Client: How can a nanobody grip a surface that mixes oily side chains, polar backbone groups and charges of both signs? My target is a putative endonuclease from Sphingobacterium, possibly just one domain of it.

Target: MYFVYVLYSSALDRYYVGYTSDLFDRLKKHNNHHRGFTGRTSDWRIVYTEIYEEKLQAMDREQEIKSWKSRKRLINLISSAGSGHSD

Starting nanobody: DVQLVESGGGLVQAGGSLRLSCAASGFTFSKYIMYWGRQAPGKGREWVSGIQNDGSRIAYAKSVKGRFTISRDNAKNTLYLQMNNLKPEDTALYYCARIAYGSRDPEYWGQGTQVTVSS

Modelled complex:
């Protein structure tokens, strides 16, 4: 089982798109591990997910989302799905 | 407070069936992706199955596909796992979980329900 996910950092005002088989371990690594700029921020939060059964499905979806190269379209995706969590 | 309370576990012979339930409260259940995980003794936690908030997309781990069925009843705030043709390797603590968006602590698990499959 795989996740396509979007992270947001309020400190950087930036989004990150990825996929993983272990969502929470991956989030921990984004916040605590050196990824070419350790110390940029540790405030990454999950703002959107999609679940997929196969790795290739998740990879294809991640590439599709990245290919948009559009912050507006990404925000629309986040708002139209799962984003109703106001708790 | 967010609560997830699993039930329906027990001792069952191999080849048998169990239906797990997860009663959810303290959040708008119909807006969240829900999933089942399990942890066998001395092993790491593994994902079993997940279901979209509206039920439109479902995923299973390879080891359970064709034997387990996830479902949800958004009117009853309840998540289900029908487990058929159970095997000794399915023995684990089963728990339901949700992913909270925008949260510093996005993962929330129930306490779990034990499933023990005897040969």

Consultant: It has to cover the oily parts while finding partners for any polar groups it buries. All structures and binding effects here are inferred by computation, not observed. Numbering runs sequentially along each chain, without an antibody scheme, and mutations are always in the binder.

Client: The first round is A100P/R104N, in CDR3. A100 grazes target I46, and R104 lies near target R45. What happens?

Consultant: Computed binding goes up, making this the best design so far. P100 rests on target F24, while N104 has no lasting contact. The pose shifts: binder Q52 gains hydrogen bonds to the backbone of target T49 and I51, and binder Y32 leaves target D87. A stiffer loop and less charge repulsion may both help.

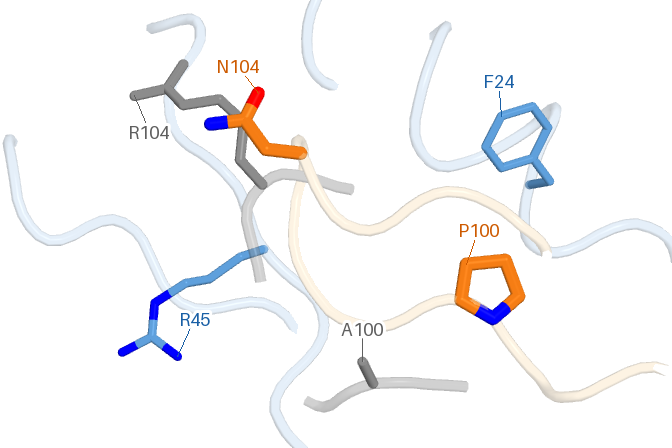
A100P/R104N with target F24 and R45, showing old side chains in gray, new ones in orange and target residues in blue. Here and below, any dashes link polar atoms that lie close in one sampled model; a bond that most other predictions lack is treated as absent in the text.

Client: What about I33W/R57H? I33, in CDR1, touches target T49. R57, in CDR2, lies against target E50, I51 and Y52, forming a salt bridge with E50.

Consultant: It scores far below the best design so far and is dropped. No reliable pose emerges, so crowding by tryptophan and loss of the salt bridge are only possibilities.

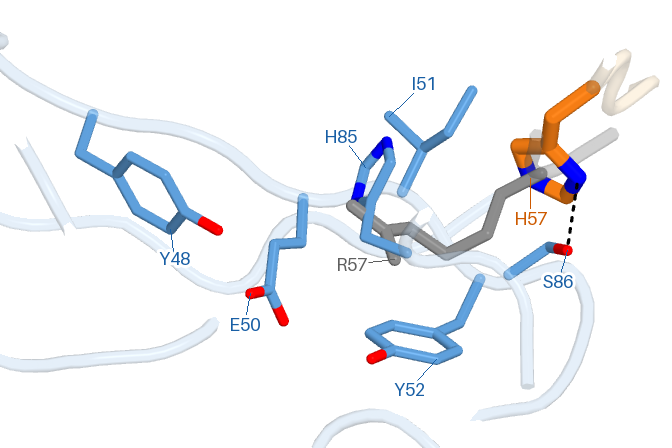
R57H near target E50, I51 and Y52.

Client: And P106V? This CDR3 proline currently has no stable contact.

Consultant: The mutation is computed to be favorable and is kept. V106 meets target F24, so burying more of that aromatic ring probably explains the gain.

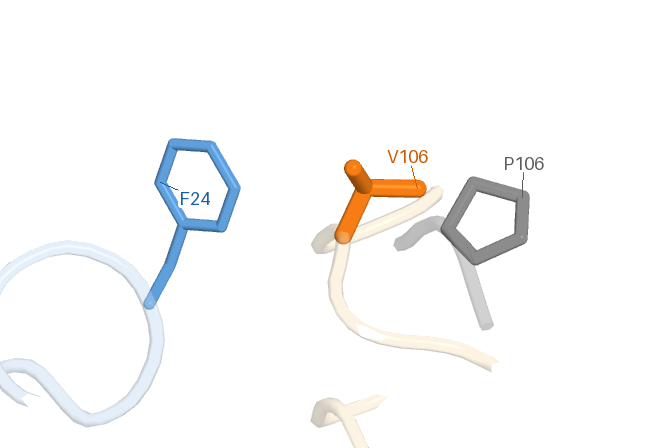
P106V beside target F24.

Client: Y35I/Y101L replaces two tyrosines. Y35, in CDR1, touches target M1, and Y101, in CDR3, covers target I46 and V47.

Consultant: Computed binding rises, and both mutations carry forward. I35 and L101 keep the same partners. Smaller aliphatic side chains may fit these nonpolar neighbors better, though neither mutation can be credited alone.

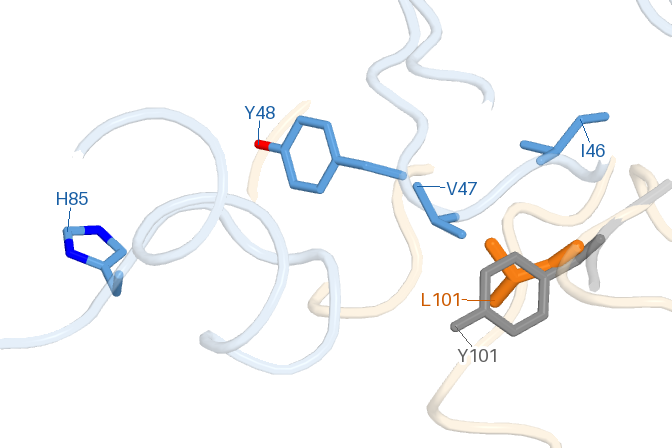
Y101L with target I46, V47 and Y48.

Client: How does I33Q/I35Q/V106L fare? I33 now sits against target F3, T49, E50 and I51, I35 touches target M1, and V106 only brushes target F24.

Consultant: Computed binding goes down sharply, so the set is discarded. Q33 hydrogen-bonds to target T49, Q35 touches target F3, and L106 finds no steady partner. Binder Q52 also stops resting on target I51. The new hydrogen bond probably cannot repay the lost nonpolar packing.

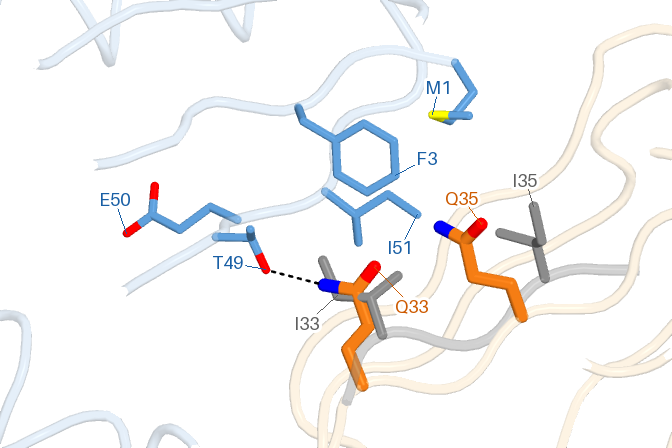
I33Q and I35Q among target M1, F3, T49 and I51.

Client: What does G50I do? This CDR2 glycine lies just within reach of target M1 and I51.

Consultant: It is computed to be strongly unfavorable, and glycine stays. The variant cannot be placed with confidence, perhaps because there is no room here for a bulky side chain.

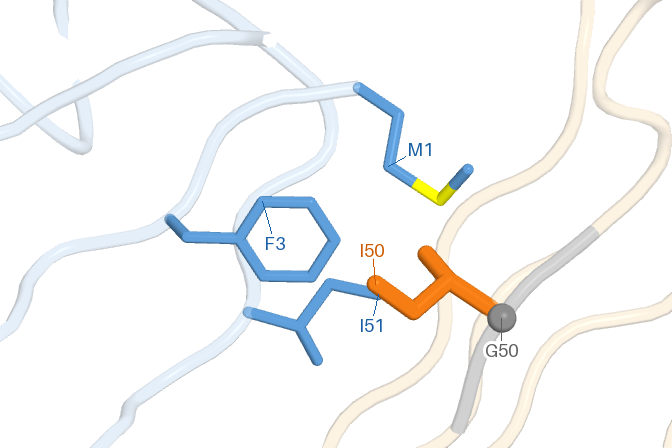
G50I laid onto the earlier design's pose, with target M1, F3 and I51.

Client: Consider I33T/G102Y. I33 contacts target F3 and T49 through I51, while G102, in CDR3, shares a backbone hydrogen bond with target I46.

Consultant: The pair scores far below the best design so far and is set aside. The pose moves, T33 only skims target T49 and I51, and Y102 has no lasting contact. Thinner packing, broken backbone pairing or both could be responsible.

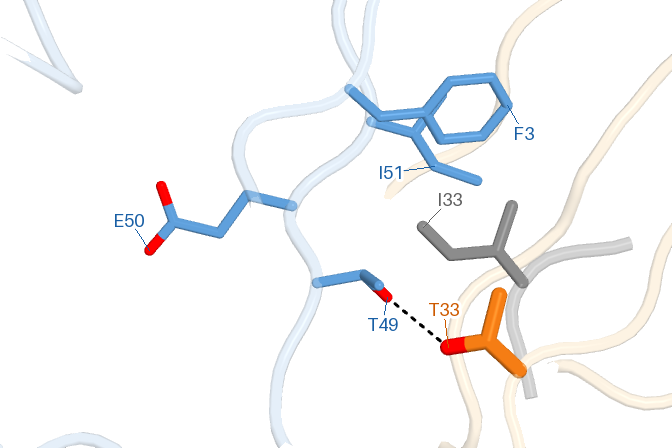
I33T with target F3, T49, E50 and I51.

Client: And G50E/D54S/L101V? G50 grazes target M1 and I51, D54 in CDR2 has no regular partner, and L101 rests on target I46 and V47.

Consultant: Computed binding falls steeply, and none is retained. Without a trustworthy pose, contacts cannot explain it. Glutamate may crowd position 50, as suspected for isoleucine, but the other mutations could contribute.

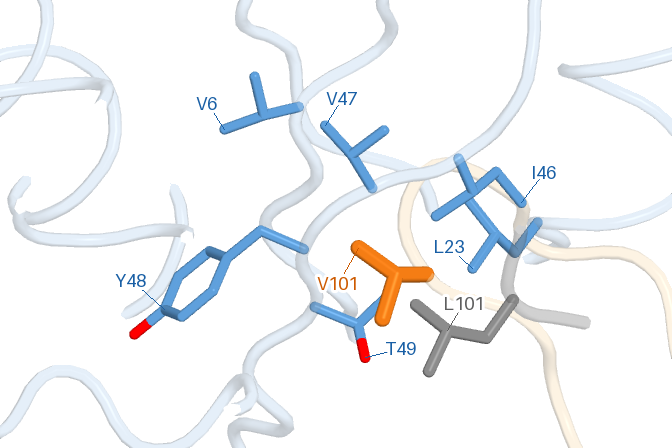
L101V laid onto the earlier design's pose, near target L23, I46 and V47.

Client: What of K31R/I99T/S103D? K31, in CDR1, has no stable contact. In CDR3, I99 touches target F3 and S103 brushes target R45.

Consultant: This scores above the best design so far and takes its place. D103 forms a salt bridge with target R45, T99 stays on target F3, and R31 skims target G82, S83 and S86. Binder P100 and V106 gain packing against target L23 and F24, respectively, while binder E107 leaves F24. The charge pair is a plausible contributor, though it is not isolated.

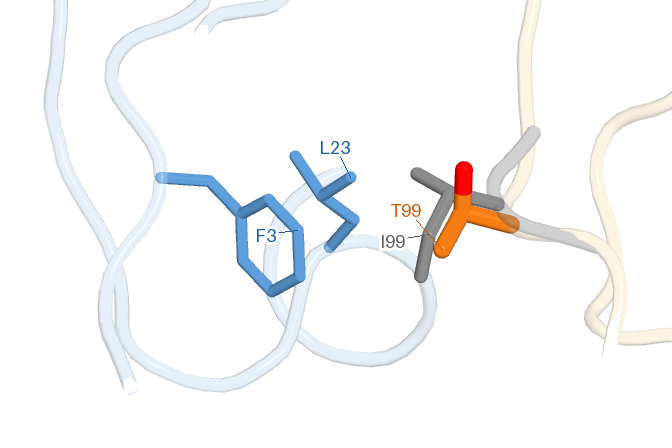
I99T beside target F3 and L23.

Client: Then L101Y/V106A? L101 lies on target I46 and V47, and V106 on target F24.

Consultant: It is computed to be unfavorable and is not kept. Y101 holds target V47 but loses I46, and A106 hardly reaches target F24, although binder E107 regains it. Both nonpolar contacts seem to be thinned.

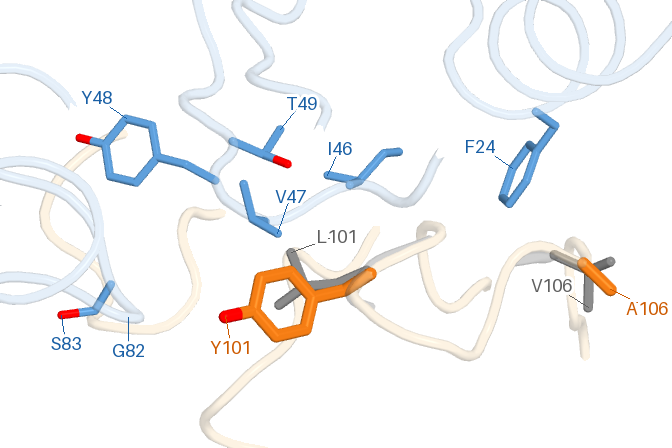
L101Y/V106A with target F24, I46 and V47.

Client: How about T99L/N104D/V106S? T99 touches target F3, N104 has no steady partner, and V106 covers target F24.

Consultant: Computed binding goes down, so the best design so far stands. L99 reaches target F3 and L23, D104 stays unengaged, and S106 just grazes target F24. Binder I33 loses target F3 and E50, and binder P100 loses target L23. Leucine may displace its neighbors, while serine offers the ring little.

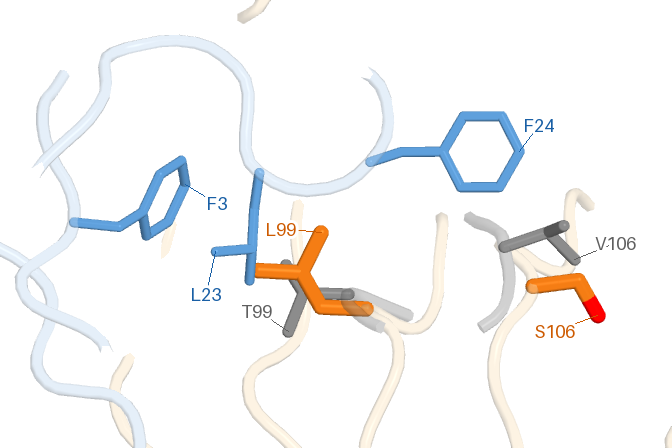
T99L and V106S near target F3, L23 and F24.

Client: What happens with I58V/G102D? I58, in CDR2, lightly touches target E53, and G102 pairs with the backbone of target I46.

Consultant: It is computed to be highly unfavorable and is dropped. V58 keeps the light touch. D102 leans on target R45 but loses the backbone bond, and binder L101 comes off target I46 and V47. Since tyrosine also lost that bond, the loop may need glycine's conformational freedom.

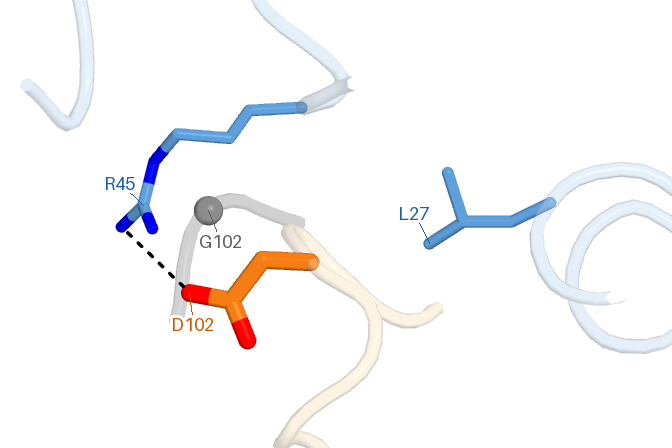
G102D with target L27 and R45, the old binder laid onto the new pose.

Client: And R31S/Y32G, in CDR1? R31 brushes target G82, S83 and S86, while Y32 has no persistent contact.

Consultant: The pair scores far below the best design so far and is rejected. Neither new residue holds the target. Binder I35 gains target F3, but binder Q52 and V106 lose their packing on target I51 and F24. Local contacts do not explain this; perhaps tyrosine supports the loops from within.

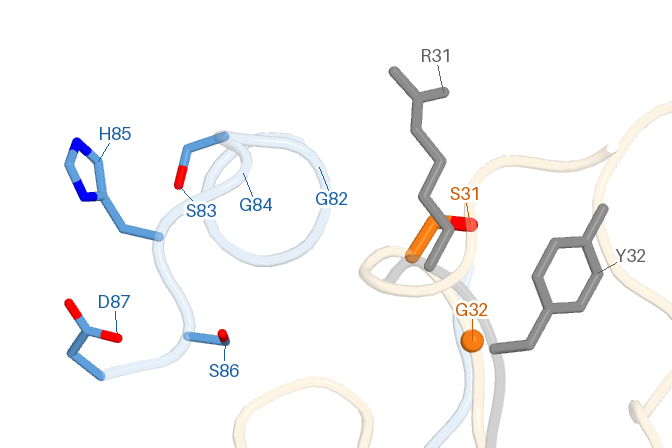
R31S/Y32G beside target G82 through D87.

Client: What about R31K, starting from those same light contacts?

Consultant: Computed binding is essentially unchanged, and arginine stays. K31 rests against target G84. This reversal suggests that the earlier gain from K31R/I99T/S103D lies in one or both CDR3 mutations.

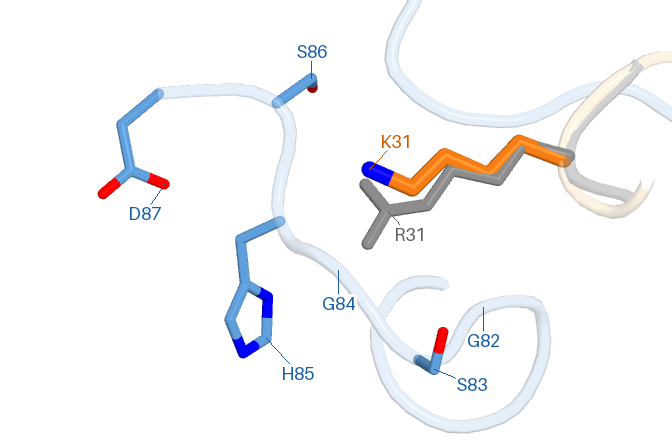
R31K near target G82, S83, G84 and S86.

Client: How does N53Q/L101Y do? N53, in CDR2, grazes target A81, and L101 covers target I46 and V47.

Consultant: It scores below the best design so far and is left behind. Q53 hydrogen-bonds to target T49, and Y101 to the backbone of target V47. However, Y101 misses target I46, binder R57 loses its salt bridge to target E50, and binder V106 slips off target F24. Those losses apparently outweigh the new bonds.

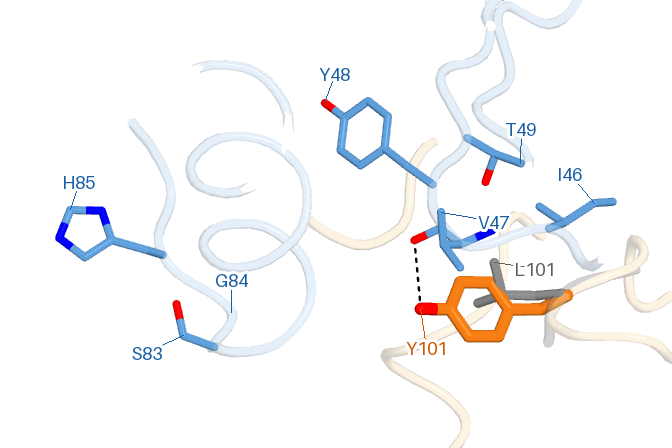
L101Y with target I46, V47, Y48 and T49.

Client: And A59Y/T99L? A59, in CDR2, sits against target I51 and E53, and T99 against target F3.

Consultant: Computed binding drops heavily, and neither is adopted. Y59 adds target M1 and L99 adds target L23. Yet binder Y60 loses its backbone hydrogen bond to target E53, and binder I33 and P100 lose target E50 and L23, respectively. The larger side chains probably disturb their neighbors.

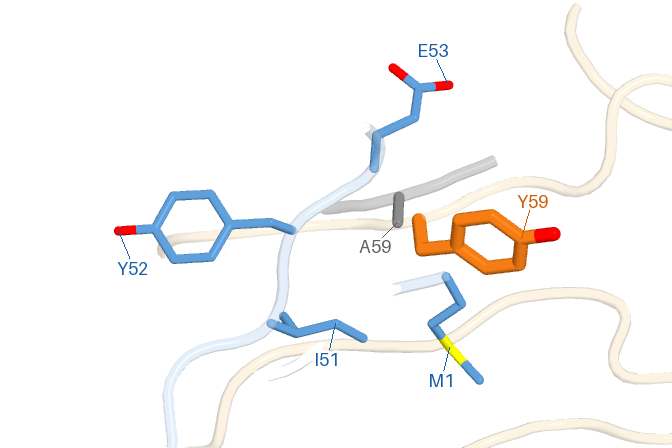
A59Y among target M1, I51, Y52 and E53.

Client: Which design is best overall?

Consultant: The one carrying K31R/Y35I/I99T/A100P/Y101L/S103D/R104N/P106V, whose predicted binding is far above the start's, with a confidently modelled interface.

Final nanobody: DVQLVESGGGLVQAGGSLRLSCAASGFTFSRYIMIWGRQAPGKGREWVSGIQNDGSRIAYAKSVKGRFTISRDNAKNTLYLQMNNLKPEDTALYYCARTPLGDNDVEYWGQGTQVTVSS

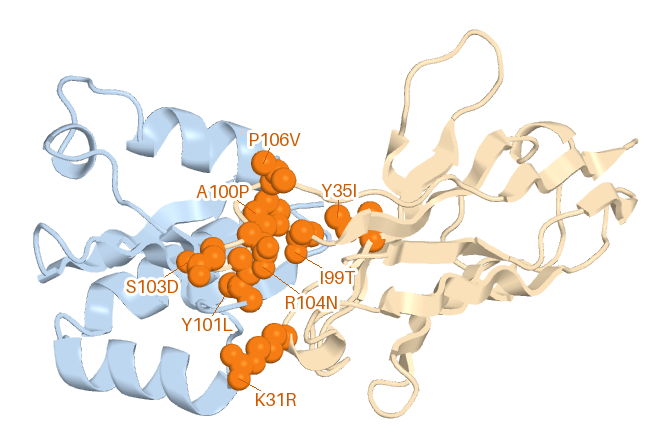
The final complex, with the target pale blue, the binder pale orange and side chains that differ from the start as orange spheres.

Client: So what does this target want from a binder?

Consultant: The predictions favor moderately sized, mostly nonpolar side chains over its oily surface. Binder I33 covers target F3 and I51, binder I35 and framework W47 meet target M1, and binder L101 spans target I46 and V47. Binder P100 and V106 share target F24, and a compact T99 sits on target F3. Of the retained mutations, only P106V shows a computed benefit on its own.

They also favor backbone hydrogen bonds, from binder G102 to target I46, binder Q52 to target T49 and I51, and binder Y60 to target E53. Opposite charges complete the fit, with binder D103, R57 and K65 facing target R45, E50 and E53, respectively.

They argue against replacing binder glycines 50 and 102, adding bulk at 59, putting leucine at 99 or tyrosine at 101, making 33 polar or very large, shrinking 106, and reducing 32 to glycine. Most of those warnings come from combined mutations, so individual blame is uncertain. Above all, avoid gaining a new contact at the cost of the packing and backbone bonds around it.